A minibinder against a bacterial cell wall-associated hydrolase

A lone phenylalanine, set in a loop among leucines and prolines, was the only aromatic residue of this site on a bacterial cell wall-associated hydrolase. The binder was a helical protein of 85 residues. All structures and binding effects described here were predicted by computer, not measured.

Target sequence: MAELDRRLTPARPDLAASSLKGVVDASRFVEGEVRRVFADVAPLRRAPRPDAMLDTEALYGETVTAFEDDMEGWSWVQLGRDGYVGYMPTIAIGPLGPAPTHRVSAPRTFLFPGLDIKLPPVATLVTGALLHVRDVRGKFAVTDRGAVPARHILPLDAAEPDFVTVAAGLLGTPYLWGGCSSLGIDCSGLVQTSLGIAGISAPRDSDMQEAALGASIDLSGPFRRGDLLFWPGHVGIVEDAVTLLHANAFHMAVAREPLGPALLRIAEAAGPLRTVRRLENGVG

Starting binder: MDEKEKWKQLRFYIIVLKVVIAELKQKLKKNGKEKDEDFEILIELAEVLLEIIEKALSKGNTSKFDSLKHRFEKFVKEFLELIEQ

Residues numbered above 200 belong to the target, and all others to the binder. In helix 1 of the starting binder, Ile15 and Val19 rested on that phenylalanine, Phe223, while Phe12 and Val16 met target Leu263 and Leu264. Lys18 lay against Ser220, and Glu23 against Val242. From helix 3, Phe72 and Val76 covered Leu264, and Phe79 and Leu80 covered Pro261. Each design was built on, and compared with, the best one so far, called the reference.

Design 1. Relative to the reference, p.Ile15Phe + p.Glu23Gln made the predicted interaction far weaker. Ile15 had nestled against target Leu219, Ser220, Phe223 and Leu273, and Glu23 against Val242, but the mutant could not be placed reliably. A rigid ring may have been too bulky for position 15, although neither mutation was tested alone.

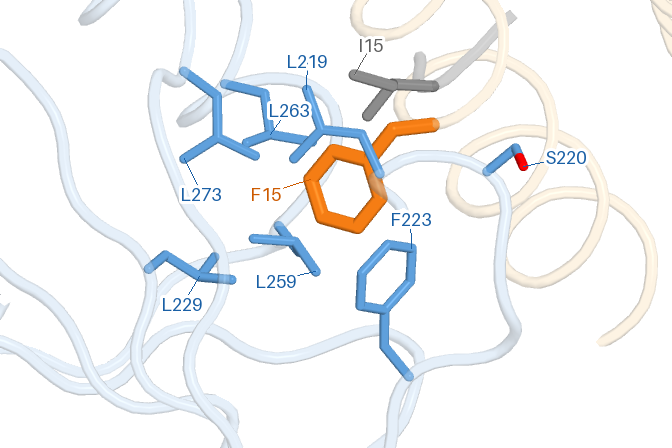
Binder p.Ile15Phe near target Leu219, Phe223 and Leu273, with the old side chain gray, the new one orange and target residues blue. Only one of the repeated predictions is pictured each time, with dashes for its possible hydrogen bonds; a bond that most other predictions lack is treated as absent in the text.

Design 2. Our model suggested that p.Ile15Met + p.Val16Trp hindered recognition of the target. Met15 exchanged Leu273 for Leu263, while Trp16 kept valine's leucine partners and added a hydrogen bond to the Gly260 backbone. Binder Ile14 settled against Ser220, but Phe12 lost Ala267, Val19 lost Leu263 and Phe72 lost Leu264. The large indole may have pushed its neighbors away.

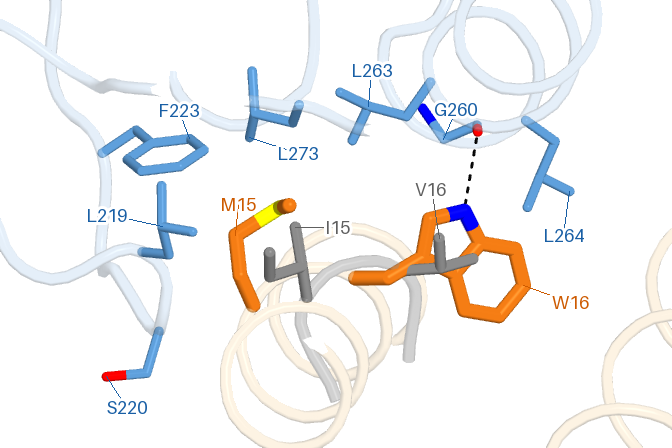
Binder p.Ile15Met + p.Val16Trp beside target Phe223, Gly260, Leu263 and Leu264.

Design 3. In terms of predicted binding, p.Val16Met + p.Gln26Trp was a step backward. Met16 kept Leu263 and Leu264, and Trp26 leaned on Val242, which glutamine had only grazed. New contacts appeared elsewhere, including a hydrogen bond from Glu23 to the Gly260 backbone, but Ile15 lost Phe223 and Val19 lost Leu259. Those hydrophobic contacts perhaps mattered more than the gains.

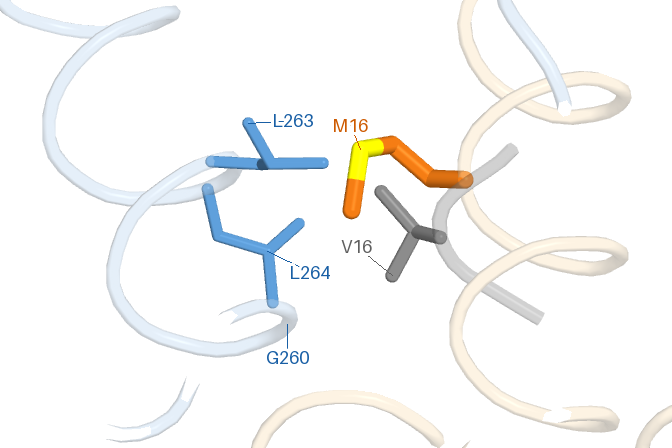
Binder p.Val16Met beside target Gly260, Leu263 and Leu264.

Design 4. Computed scoring placed p.Val19Leu + p.Phe79Gln below the reference. Leu19 retained Phe223, Leu259 and Leu263 and added Gly260, and Glu23 reached Pro258. Gln79, however, merely brushed Pro261, where phenylalanine had packed. Aromatic faces pair well with proline rings, so this loss was a plausible cause.

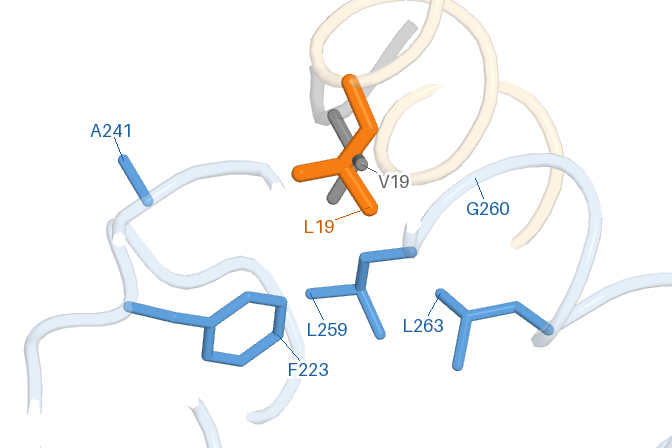
Binder p.Val19Leu beside target Phe223, Leu259, Gly260 and Leu263.

Design 5. Per the model, p.Ile14Asp + p.Phe79Leu probably lowered affinity sharply. Asp14, like isoleucine, only skimmed Ser220, while Leu79 had no lasting hold on Pro261. Hydrophobicity alone seemed insufficient at position 79, though aspartate, a poor helix former, could also have unsettled helix 1.

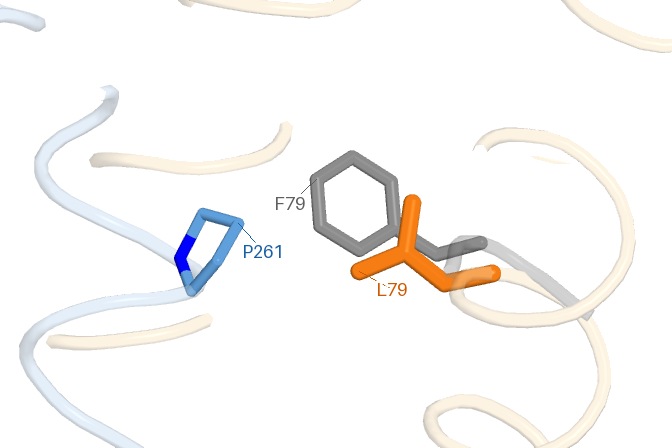
Binder p.Phe79Leu beside target Pro261.

Design 6. With p.Ile15Thr + p.Glu23His, affinity was expected to decrease. The smaller, polar Thr15 formed a hydrogen bond to the Leu219 backbone but no longer reached Leu273. His23 kept Val242 and added Pro258. The new contacts apparently did not repay the lost hydrophobic packing in this reference.

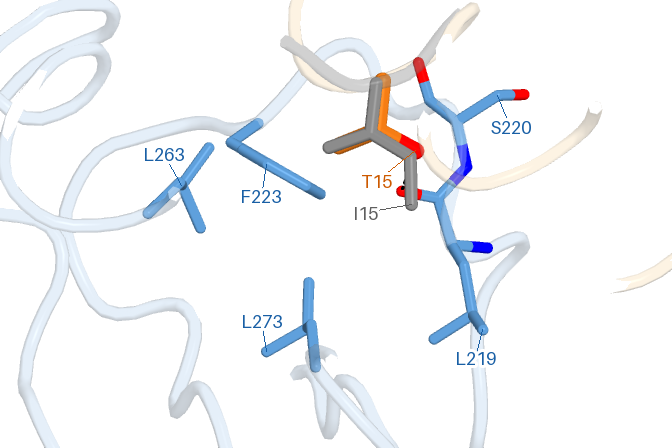
Binder p.Ile15Thr beside target Leu219, Phe223 and Leu273.

Design 7. Relative to the reference, p.Lys8Glu + p.Phe79Tyr made the predicted interaction stronger. Position 8 had no steady partner before or after, and Tyr79 lay on Pro261 as phenylalanine had. Tyrosine preserved the ring and added a hydroxyl able to face water, but the contacts did not explain the gain or show which mutation supplied it. This design became the reference.

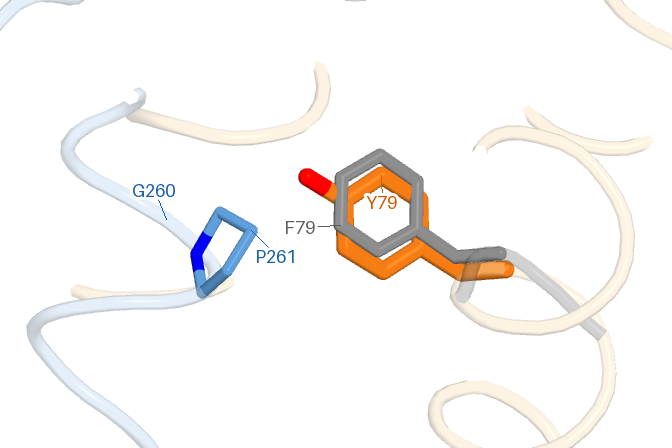
Binder p.Phe79Tyr beside target Gly260 and Pro261.

Design 8. Our model suggested that p.Glu23His + p.Glu44Ala had little effect on recognition. His23 again added Pro258 to the Val242 contact, while position 44, in helix 2, stayed off the interface. A negative charge at position 23 thus seemed dispensable. The reference was retained.

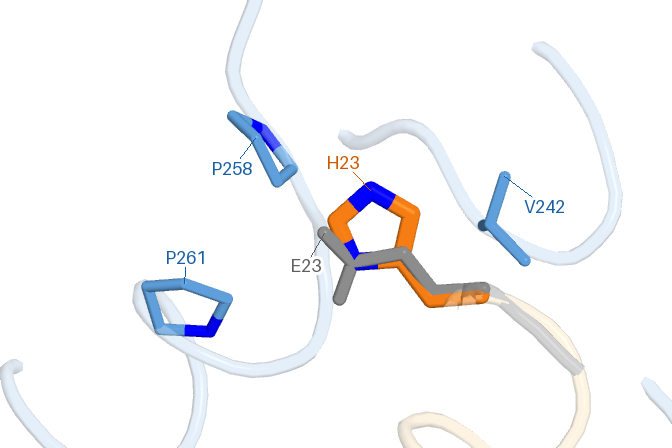
Binder p.Glu23His beside target Val242 and Pro258.

Design 9. In terms of predicted binding, p.Ile15Thr + p.Phe65Tyr was neither a gain nor a loss. Thr15 hydrogen-bonded to the Leu219 backbone but packed only against Ser220 and Phe223. Position 65 remained clear of the target, and binder Ile83 picked up Pro261. Gains and losses may have balanced, and the reference stood.

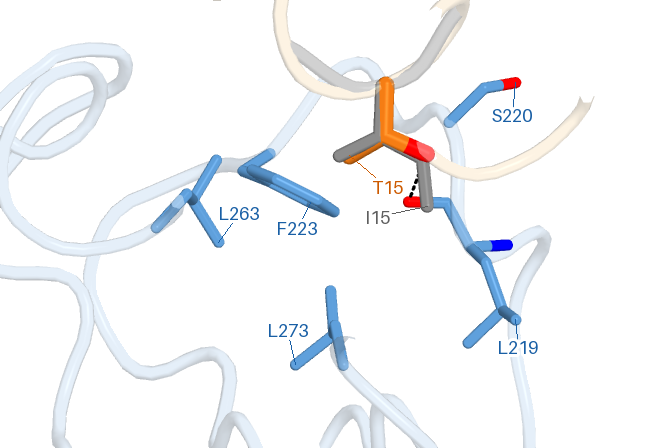
Binder p.Ile15Thr near target Leu219, Ser220 and Phe223.

Design 10. Computed scoring put p.Glu23Met + p.Phe72Lys far below the reference. Glu23 had touched Val242 and Phe72 had covered Leu264, but no dependable binding arrangement emerged for the mutant. A charged lysine would suit a leucine surface poorly, though methionine could have shared the blame.

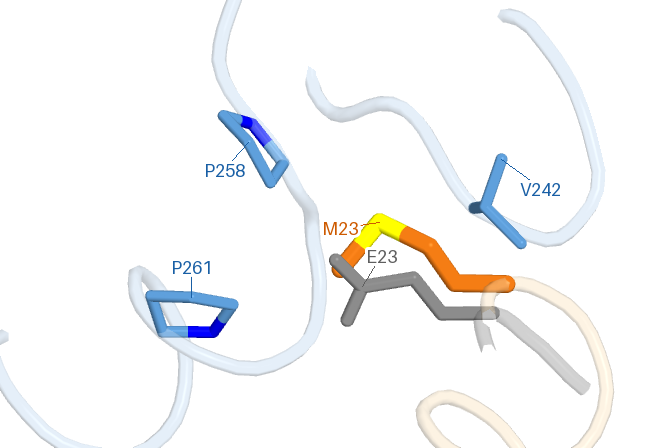
Binder p.Glu23Met near target Val242, Pro258 and Pro261.

Design 11. Per the model, p.Arg11Leu + p.Glu23Gln probably left affinity about the same, so neither was kept. Leu11 grazed Leu219, where arginine had made no steady contact, and Gln23 held Val242 as glutamate had. This tolerance of glutamine pointed to Phe15 as the likelier problem in design 1.

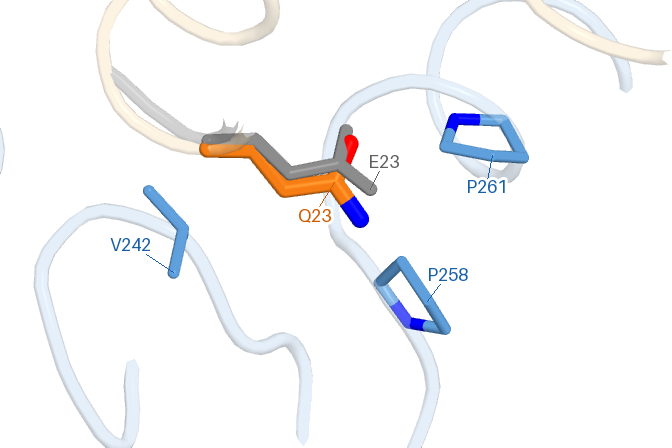
Binder p.Glu23Gln beside target Val242 and Pro258.

Design 12. With p.Ile15Thr + p.Glu23His, affinity was expected to stay roughly unchanged. As in design 6, Thr15 gained the Leu219 hydrogen bond and lost Leu273, and His23 added Pro258. The same pair had been unfavorable before Glu8 and Tyr79 were adopted, a difference these contacts did not explain. The reference stayed in place.

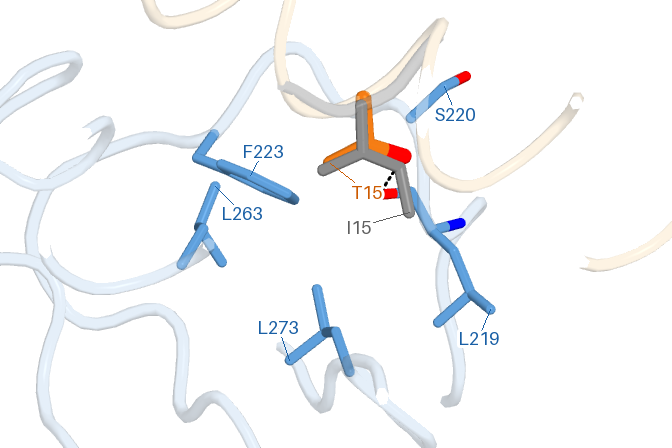
Binder p.Ile15Thr beside target Leu219, Ser220, Phe223 and Leu273.

Design 13. Relative to the reference, p.Lys18Arg + p.Ala22Gly made the predicted interaction weaker. Arg18 met Ser220 as lysine had, and Gly22, like alanine, was at the fringe of Val242. The contacts offered no explanation, but flexible glycine may have destabilized helix 1.

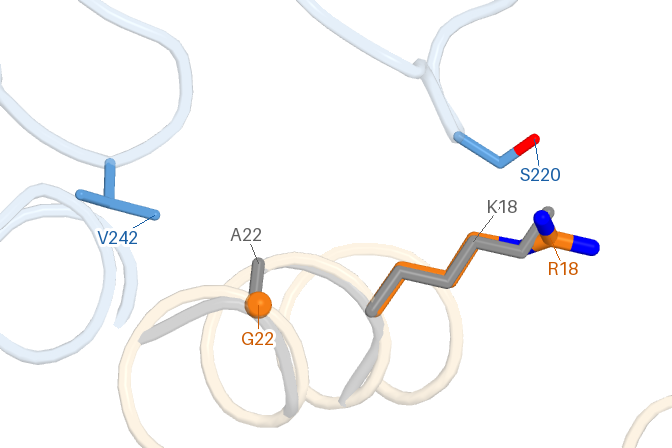
Binder p.Lys18Arg + p.Ala22Gly beside target Ser220 and Val242.

Design 14. Our model suggested that p.Ile14Thr + p.Glu23Leu severely hindered recognition. Ile14 had skimmed Ser220 and Glu23 had rested on Val242, whereas the mutant's position on the target was uncertain. As in designs 5 and 10, respectively, a polar residue at 14 and a nonpolar one at 23 accompanied a large decline, so either could have been responsible.

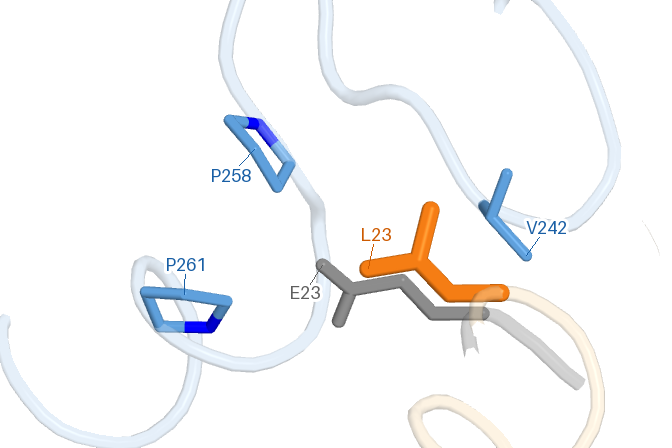
Binder p.Glu23Leu near target Val242, Pro258 and Pro261.

Design 15. In terms of predicted binding, p.Arg11Gln + p.Ala22Leu was an improvement. Position 11 still lacked a steady partner, while Leu22 lightly touched Ala241 as well as Val242. Leucine suits both a helix and such a nonpolar patch, but these faint contacts could not establish which mutation helped. This design became the reference.

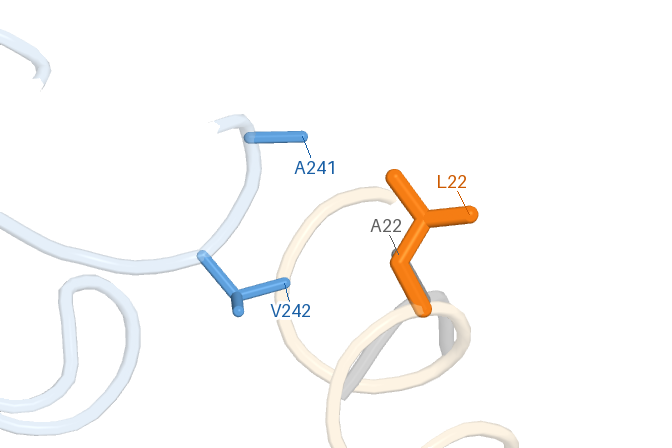
Binder p.Ala22Leu beside target Ala241 and Val242.

Design 16. Computed scoring placed p.Gln9Met + p.Glu40Asn about level with the reference. Neither position, in helices 1 and 2 respectively, engaged the target before or after, which fitted the lack of effect. Neither mutation was kept.

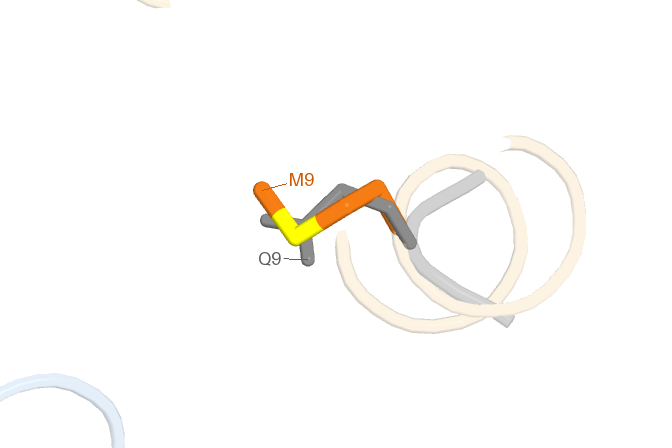
Binder p.Gln9Met, with no target residue close enough to be drawn.

The best binder was design 15, carrying p.Lys8Glu + p.Arg11Gln + p.Ala22Leu + p.Phe79Tyr. It was predicted to bind far better than the start, in a confidently modelled complex with the original main contacts intact.

Final binder: MDEKEKWEQLQFYIIVLKVVILELKQKLKKNGKEKDEDFEILIELAEVLLEIIEKALSKGNTSKFDSLKHRFEKFVKEYLELIEQ

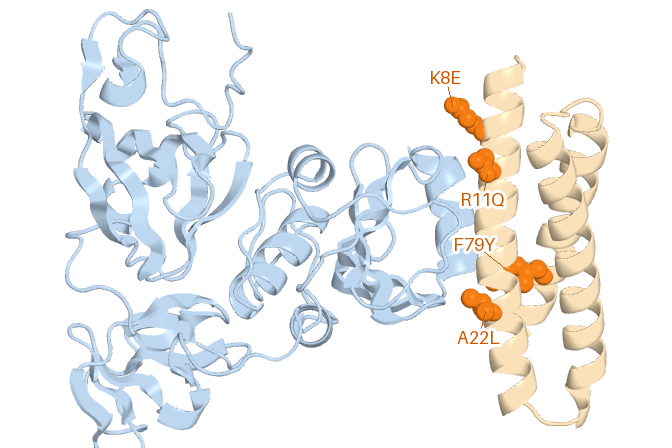
The whole final complex, with the target pale blue, the binder pale orange and side chains that differ from the start as orange spheres.

For this target, the predictions favored a preserved hydrophobic face: compact Ile15, Val16 and Val19 against the patch spanning Phe223 and Leu263, with Phe12, Phe72 and Val76 around Leu264. Over Pro261 they favored an aromatic ring at 79, beside Leu80. At the rim they favored keeping Lys18 by Ser220, with Leu22 and a polar residue at 23 near Val242. Glu8 and Gln11 accompanied gains without steady target contact, and Thr15 was tolerated at best.

They argued against larger residues at 15, 16 or 19, polar ones at 14, glycine at 22, nonpolar ones at 23, and loss of the ring at 72 or 79. Because mutations always came in pairs, each of these preferences remained an inference.